The target is the small subunit of exodeoxyribonuclease 7 from Chloroflexota: MGKSREPGSLDFEASLTELESIVSKLENNQLSLQESLQLYKRGELLSKRCNQLLDEAELQIDEQFSSDE

The starting binder is a nanobody: EVQLVESGGGLVQTGGSLRLSCTASGSDVIFVWMGWYRQVPGTQYELVAGITYRGRTRYEDSVKGRFTISRDNAKNTLYLQMNSLKPEDTGMYYCAGRDLRTLGTSWGQGTQVTVSS

Predicted complex (target, then binder):
């Protein structure tokens, strides 16, 4: 079973970078309504993706929050 | 290779305050979790406070209400505001971070905090 593209930190970094770009465009551009809605929708999907990846990683951390190292 | 560099330690009187900082350098690492640990000589490291990427915190009981952990994800920097310091807070304070991708832990070299009466 070969490893396919991991949705981990690389996918998270790409998603976060694009999300930040979308926010910048929405703040500083005069976009049409249609363009703004498309960017907003894309941003929401990227945010959900980022949160999913963080949820998965944080589950592992809860078991390792102990100071018993 | 990531390096965690602590600063802000020192000598302070009982009741005083210090602010520790820890900055990751030399890498684009994302820490899903970061924390401050302290060590009393001859004992194990104890978690003082921890914080996740999204800001969920956990504190050792003895520091609750006195210490505040925070992080700046854009700068990859961790902070510990220590107020109402007591002699029992004396120790070597270490920054640690857990890599989102590998779940491996990186440690700093430590910064000394000494609280005098």
């Amino acid at each position: 079973m070969g490893k396919s593209r991991e949705p981990g930190s690389l996918d998270f970094e790409a998603s976060l970078t694009e999300l930040e770009s979308i926010v910048s465009k929405l703040e500083n551009n005069q976009l049409s309504l249609q363009e703004s809605l498309q960017l907003y929708k894309r941003g929401e999907l990227l945010s959900k993706r980022c949160n999913q990846l963080l949820d998965e990683a944080e589950l592992q951390i809860d078991e390792q929050f102990s100071s018993d190292e | 290779e990531v390096q965690l560099v602590e600063s802000g330690g020192g000598l302070v009187q009982t009741g005083g305050s210090l602010r520790l900082s820890c900055t990751a350098s030399g890498s684009d690492v994302i820490f899903v979790w970061m924390g401050w640990y302290r060590q009393v000589p001859g004992t194990q490291y104890e978690l003082v406070a921890g914080i996740t990427y999204r800001g969920r915190t956990r504190y050792e009981d003895s520091v609750k209400g006195r210490f505040t952990i925070s992080r700046d994800n854009a700068k990859n920097t961790l902070y510990l505001q220590m107020n109402s310091l007591k002699p029992e807070d004396t120790g070597m304070y270490y920054c640690a971070g857990r890599d989102l991708r590998t779940l491996g832990t990186s440690w700093g070299q430590g910064t000394q905090v000494t609280v005098s009466s």

The site is mostly helical. On the target it combines the hydrophobic Phe12, Leu54, Ala57, Ile61 and Phe65 with the acidic Asp55, Glu58 and Asp62 and the polar Asn51, Gln60 and Gln64. All structures and outcomes here are computer predictions, and no binding has been measured.

Each step makes replacements in the incumbent, the best design so far, and is compared with it. Replacements are always in the nanobody, which is numbered sequentially along its chain.

Q: What happens with Ile30Thr, Thr52Arg and Arg98Ala?

A: The step is computed to be strongly unfavorable, and the starting design stays. In that design, binder Ile30 rests on target Phe12, Thr52 on target Glu58, and Arg98 lies against target Ile61 while hydrogen bonding to Gln64. The variant has no reliable placement. Arginine may be too bulky at 52, or alanine too short at 98.

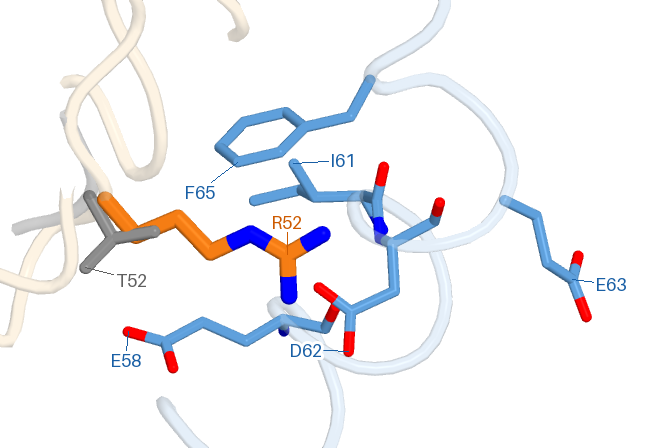
Thr52Arg is overlaid on the earlier pose near target Glu58, Ile61 and Asp62, with the old side chain gray, the new one orange and target residues blue. Throughout, dashed lines are the polar contacts of just the one model drawn; the text follows the consensus of the predictions, so the two can differ.

Q: What about Ile30Thr with Thr57Val and Arg101Lys?

A: This combination is computed to be favorable, and all three replacements carry forward. In CDR1, Thr30 keeps isoleucine's contact with target Phe12 and adds backbone and side-chain hydrogen bonds to Glu13. In CDR3, Lys101 forms salt bridges with target Asp11 and Glu13, where arginine had no lasting partner. Position 57 makes no stable contact either way, while binder Leu103 gains target Ala57. The new polar contacts plausibly explain the gain, though no replacement is tested alone.

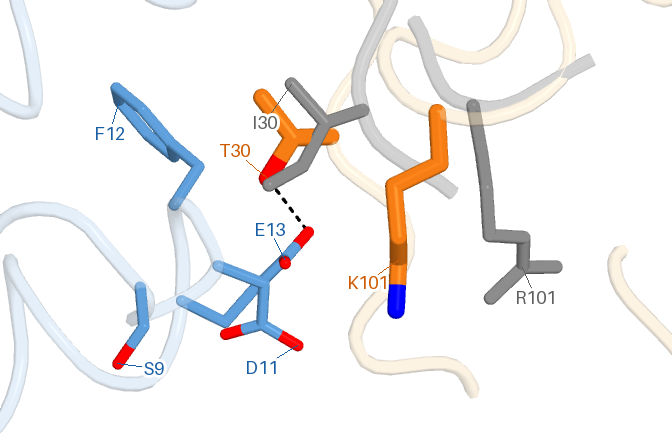
Ile30Thr and Arg101Lys are shown with target Asp11, Phe12 and Glu13.

Q: How do Tyr53Ser and Arg58Leu fare in CDR2?

A: They are computed to be highly unfavorable and are dropped. Binder Tyr53 covers target Phe12 and Leu54, and Arg58 leans on target Phe65. With the replacements, the model cannot settle on a complex. Serine offers little hydrophobic surface, so losing the ring is a reasonable suspect.

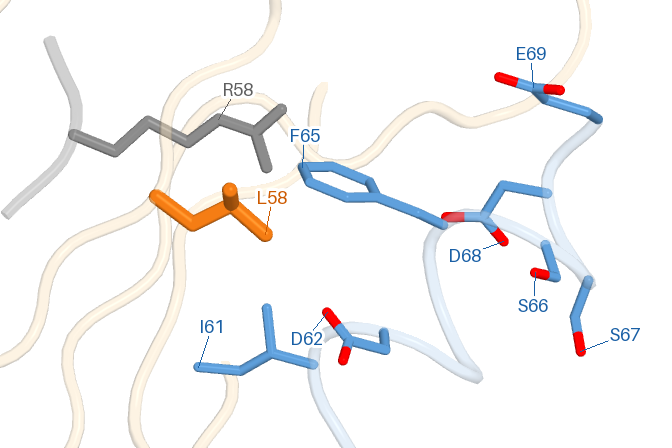
Arg58Leu is shown near target Ile61, Asp62 and Phe65.

Q: And Trp33Ile, Tyr53Met and Leu103Asn?

A: The set is computed to be very unfavorable, so the incumbent stands. Binder Trp33 lies on target Ile61 and Phe65, Tyr53 on target Phe12 and Leu54, and Leu103 on target Ala57 and Gln60. Removing both rings and making 103 polar probably erodes too much packing, and no dependable pose remains.

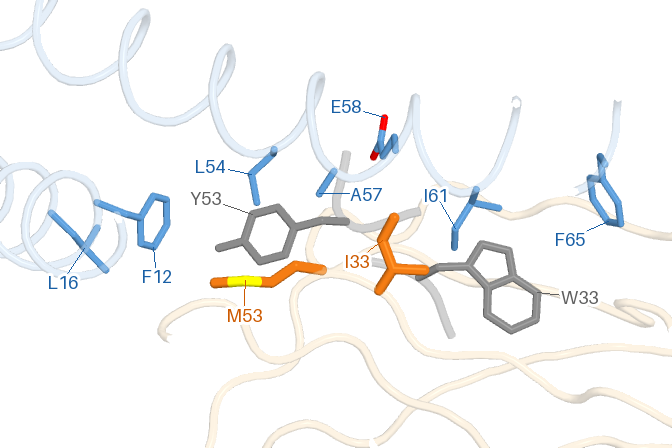
Trp33Ile and Tyr53Met appear with target Phe12, Leu54, Ile61 and Phe65.

Q: What comes of Arg54Gly with Arg58Lys?

A: The pair is computed to be sharply unfavorable and is discarded. Binder Arg54 hydrogen bonds to target Asn51, lies along Leu54 and forms salt bridges with Asp55 and Glu58. Glycine has no side chain for any of this, which seems a greater loss than swapping one cation for another over target Phe65. The variant's position on the target is uncertain.

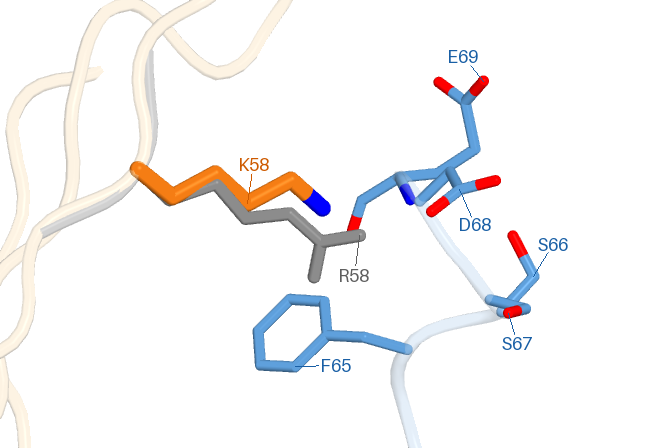
Arg58Lys is overlaid on the earlier pose near target Phe65 and Ser67.

Q: What do Arg98Phe and Lys101Arg do to CDR3?

A: Their effect is computed to be strongly unfavorable, and neither is kept. Phenylalanine cannot reproduce the hydrogen bond from binder Arg98 to target Gln64, and position 101 returns to a residue that earlier failed to hold target Asp11 and Glu13. Either could matter, but there is no trustworthy pose to inspect.

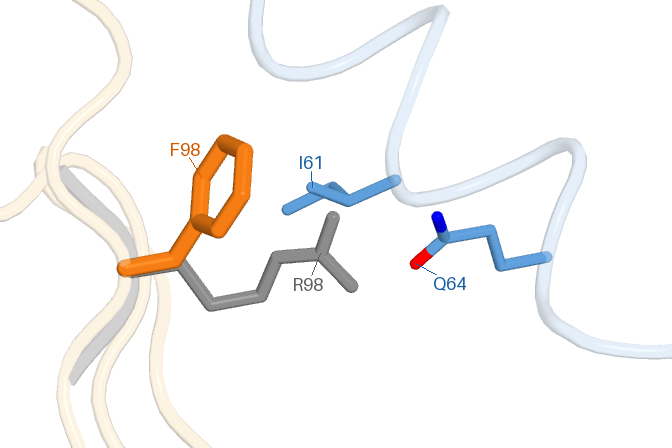
Arg98Phe is overlaid on the earlier pose beside target Ile61 and Gln64.

Q: Where do Trp33Tyr, Thr52Arg and Arg54Lys lead?

A: The result is computed to be very unfavorable, leaving the incumbent in place. Tyrosine offers target Ile61 and Phe65 a smaller ring, and lysine lacks the broad guanidinium that bonds to target Asn51, Asp55 and Glu58. Arginine at 52 could in principle pair with target Glu58, yet once again a variant carrying it finds no convincing fit.

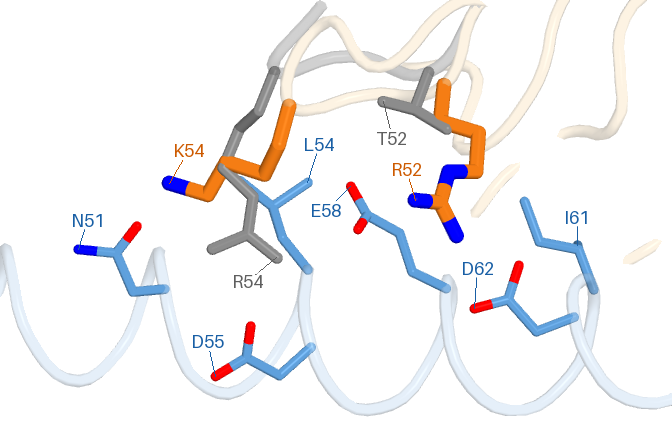
Thr52Arg and Arg54Lys are overlaid on the earlier pose with target Asn51, Asp55 and Glu58.

Q: What follows from Thr52Val and Leu100Ile?

A: These replacements are computed to be favorable and give a new incumbent. Valine resembles threonine in shape and keeps its contact with target Glu58. Binder Leu100 touches target Phe12 and Leu54, whereas Ile100 also reaches target Leu53. Isoleucine's different branching may suit this hydrophobic patch better, though valine could share the credit.

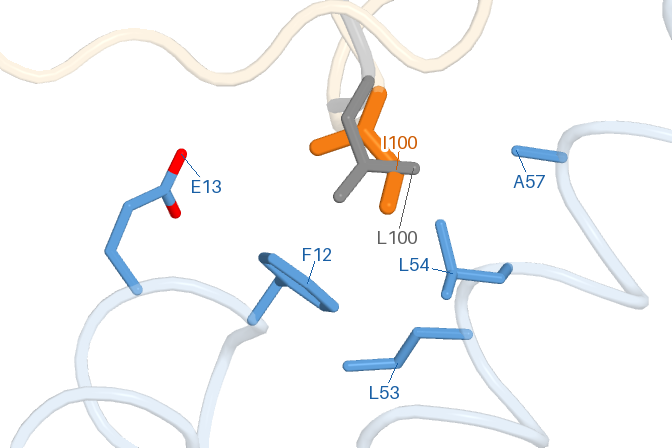
Leu100Ile is shown with target Phe12, Leu53 and Leu54.

Q: How about Arg98Leu with Leu103Gln?

A: This step is computed to be highly unfavorable and is set aside. In the incumbent, binder Arg98 only grazes target Ile61 and Gln64, while Leu103 sits on target Ala57 and Gln60. The variant yields no credible complex. Lost charge at 98 or lost hydrophobic packing at 103 might be responsible.

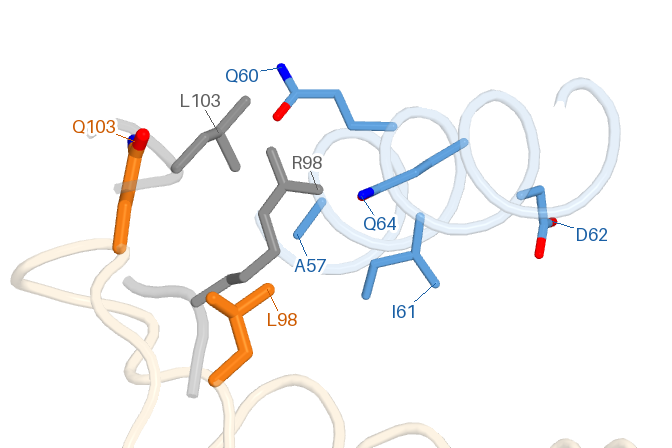
Arg98Leu and Leu103Gln appear with target Ala57, Gln60, Ile61 and Gln64.

Q: What is the effect of Thr30Leu and Ile100Leu?

A: It is computed to be strongly unfavorable, so Thr30 and Ile100 stay. Leucine at 30 has no hydroxyl for target Glu13, and leucine at 100 previously missed target Leu53. Earlier designs hold a pose with Leu100, so that replacement alone seems unlikely to explain why this one does not.

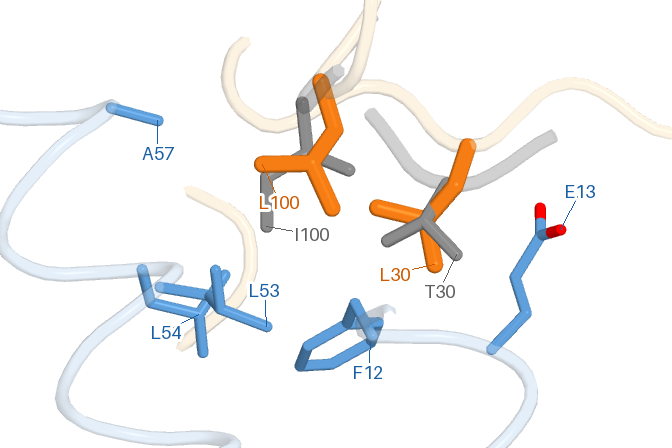
Ile100Leu and Thr30Leu are shown with target Phe12, Glu13, Leu53 and Leu54.

Q: And Arg58Tyr with Ile100Pro?

A: Computed to be sharply unfavorable, the pair is not adopted. Binder Arg58 now hydrogen bonds to target Ser67, and Ile100 fits against target Phe12, Leu53 and Leu54. Proline shortens that side chain and constrains the backbone, which may distort CDR3. The model cannot place the variant with assurance.

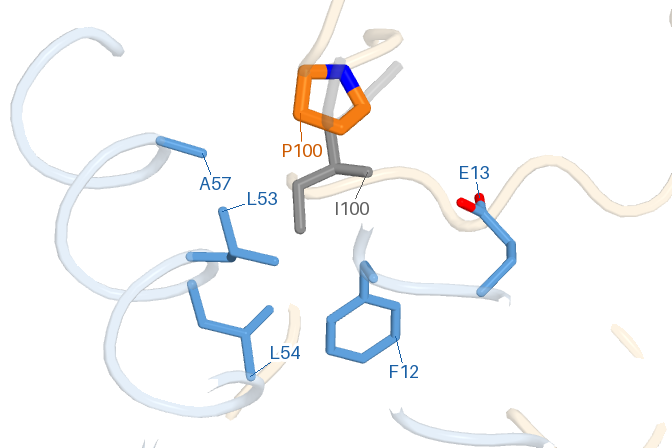
Ile100Pro is overlaid on the earlier pose near target Phe12, Leu53 and Leu54.

Q: What do Tyr53Val and Lys101Arg bring?

A: They are computed to be very unfavorable, and the incumbent holds. Valine is hydrophobic but probably too short to span target Phe12 and Leu54 as tyrosine does. Arginine also replaces the lysine that pairs with target Asp11 in this incumbent. No well-defined complex emerges to separate the effects.

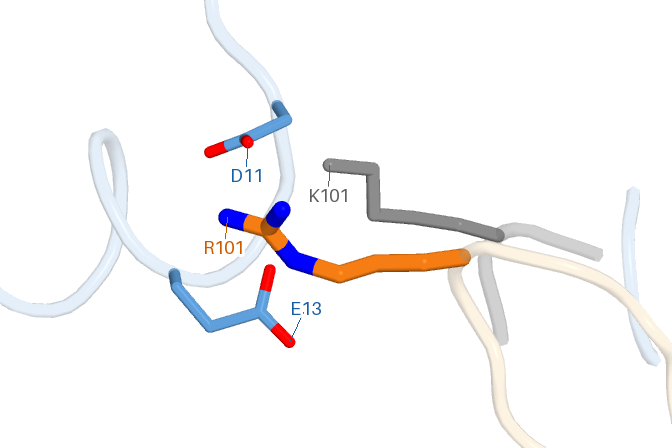
Lys101Arg is overlaid on the earlier pose beside target Asp11 and Glu13.

Q: How does the binder respond to Thr30Ser, Val57Lys and Arg58Trp?

A: The trio is computed to be highly unfavorable and is dropped. Serine keeps a hydroxyl for target Glu13 but has less carbon to offer Phe12. Tryptophan displaces the arginine bonded to target Ser67, and binder Val57 has no stable contact to lose. These contacts do not clearly explain why the pose becomes unreliable.

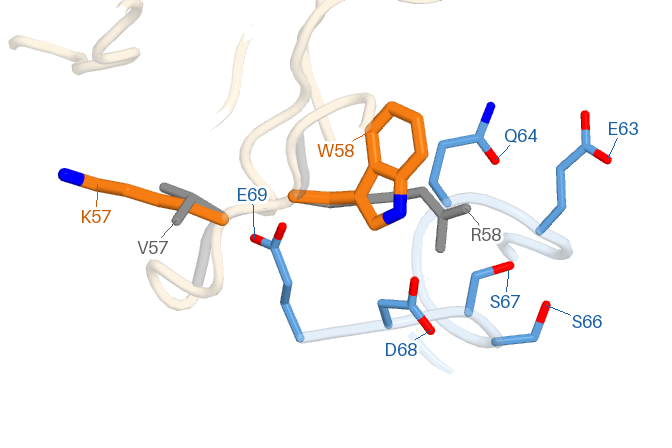
Arg58Trp and Val57Lys are overlaid on the earlier pose near target Gln64, Ser67 and Asp68.

Q: What happens with Asp28Asn and Arg98Lys?

A: The step is computed to be favorable, and both join the incumbent. Binder Lys98 lies against target Ile61 and hydrogen bonds to Gln64, restoring contacts that had faded with arginine. Asn28 just brushes target Glu13, where aspartate had no lasting contact, and removing a negative charge may help near this acidic surface. Elsewhere, binder Leu47 gains target Phe65, Arg56 gains a salt bridge to target Glu58, and Leu103 reaches target Ile61.

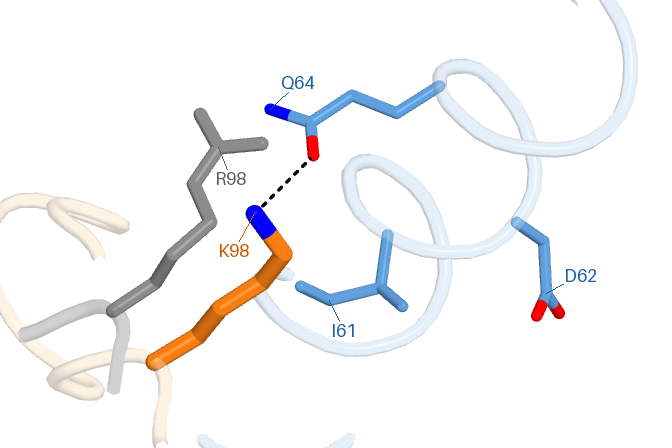
Arg98Lys is shown with target Ile61, Asp62 and Gln64.

Q: What about Arg54Ser, Arg56Lys and Leu103Phe?

A: Together they are computed to be strongly unfavorable, and none is retained. Serine at 54 cannot form salt bridges with target Asp55 and Glu58. Lysine may not span target Glu58 and Asp62 as binder Arg56 does, and phenylalanine may crowd leucine's spot on target Gln60 and Ile61. The binding mode is left unresolved.

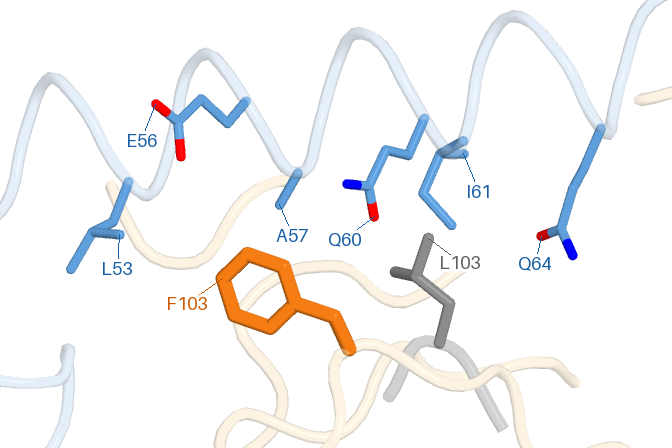
Leu103Phe appears with target Ala57, Gln60 and Ile61.

Q: Where do Arg54Asn and Ile100Trp leave the design?

A: The outcome is computed to be very unfavorable, so the incumbent remains. Asparagine can hydrogen bond but lacks arginine's reach and charge for target Asp55 and Glu58. Tryptophan may be too large for isoleucine's place among target Phe12, Leu53 and Leu54. The variant has no dependable pose.

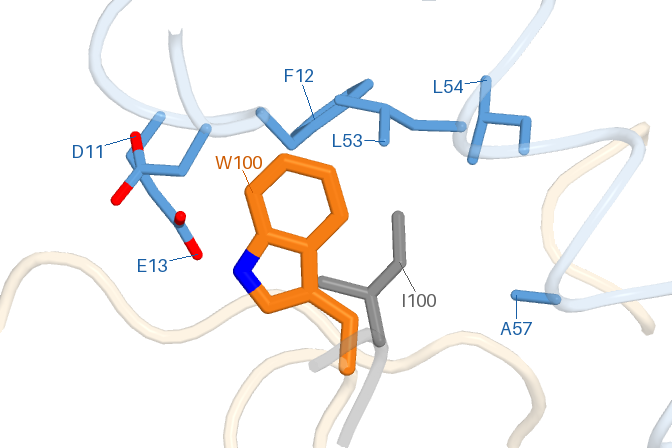
Ile100Trp is overlaid on the earlier pose with target Phe12, Leu53 and Leu54.

Q: What results from Thr30Tyr, Arg54Ile and Arg56Tyr?

A: This set is computed to be sharply unfavorable and is rejected. It removes the positive charges facing target Asp55, Glu58 and Asp62, and puts a large ring where threonine meets target Phe12 and Glu13. The lost salt bridges are a likely reason that no secure fit is found.

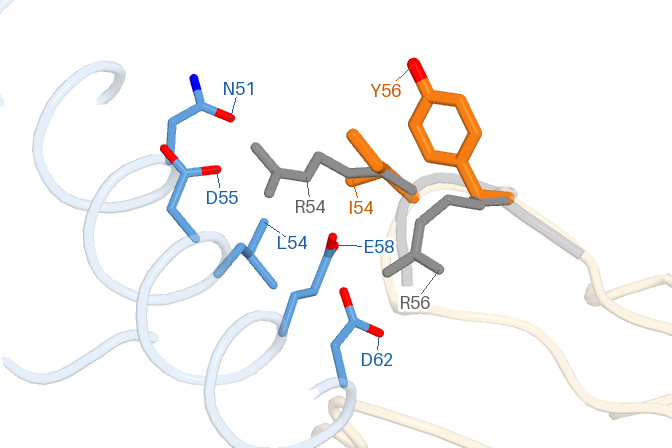
Arg54Ile and Arg56Tyr are overlaid on the earlier pose near target Asp55, Glu58 and Asp62.

Q: How do Thr30Gln and Arg58Gln compare with the incumbent?

A: They are computed to be unfavorable and are not kept, although a pose survives. Binder Gln30 packs against target Phe12 and Glu13 and retains the backbone hydrogen bond, but loses threonine's side-chain bond to Glu13. Position 58 only skims target Phe65 either way. Binder Val32 gains target Glu58, but Leu47 loses target Phe65, and binder Asp99 comes close to the like-charged target Glu13. That repulsion and the lost contacts may explain the decline.

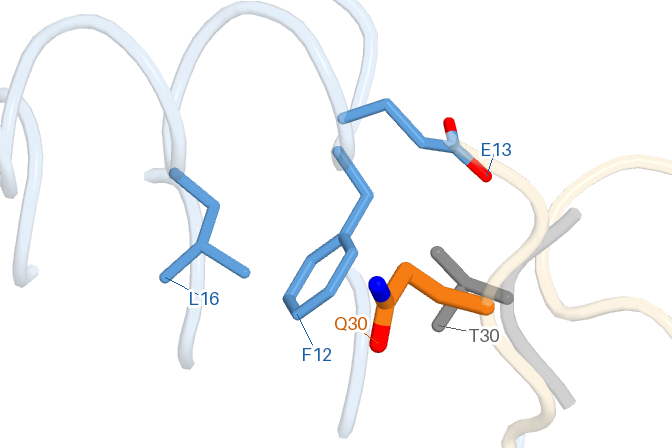
Thr30Gln is shown with target Phe12, Glu13 and Leu16.

Q: And Thr30Asp, Arg54Tyr and Arg56Val?

A: The combination is computed to be highly unfavorable and is discarded. Aspartate brings a negative charge to the position that hydrogen bonds with target Glu13, while tyrosine and valine cannot form salt bridges with target Asp55, Glu58 and Asp62. Poor charge matching plausibly explains the absence of a reliable complex.

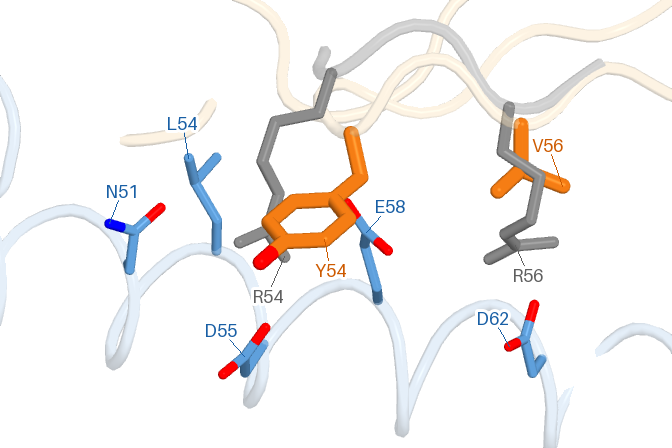
Arg54Tyr and Arg56Val are overlaid on the earlier pose with target Asp55, Glu58 and Asp62.

The best design overall carries Asp28Asn, Ile30Thr, Thr52Val, Thr57Val, Arg98Lys, Leu100Ile and Arg101Lys. It is computed to be far more favorable than the start, with moderate confidence in its interface.

Its sequence is: EVQLVESGGGLVQTGGSLRLSCTASGSNVTFVWMGWYRQVPGTQYELVAGIVYRGRVRYEDSVKGRFTISRDNAKNTLYLQMNSLKPEDTGMYYCAGKDIKTLGTSWGQGTQVTVSS

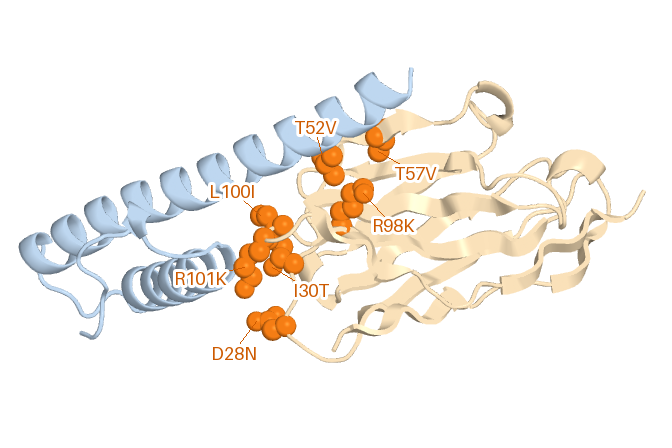
The whole final complex shows the target in pale blue and the binder in pale orange, with side chains that differ from the start as orange spheres.

The predictions favor hydrophobic packing flanked by positive charge. Binder Tyr53 and Ile100 cover the target patch around Phe12 and Leu54, while Val32, Trp33, Leu47 and Leu103 cover the target stretch from Ala57 to Phe65. Binder Arg54 and Arg56 meet target Asp55, Glu58 and Asp62, with a compact valine at 52 alongside. Lysine is favored at 98, for target Ile61 and Gln64, and at 101, for target Asp11 and Glu13. At 30, threonine serves target Phe12 and Glu13 at once.

The predictions argue against losing the rings at 33 and 53, replacing the arginines at 54 and 56, adding bulk at 52 or 100, making 103 polar, or placing an acid near target Glu13. Because every step combines replacements, each single-position preference remains an inference.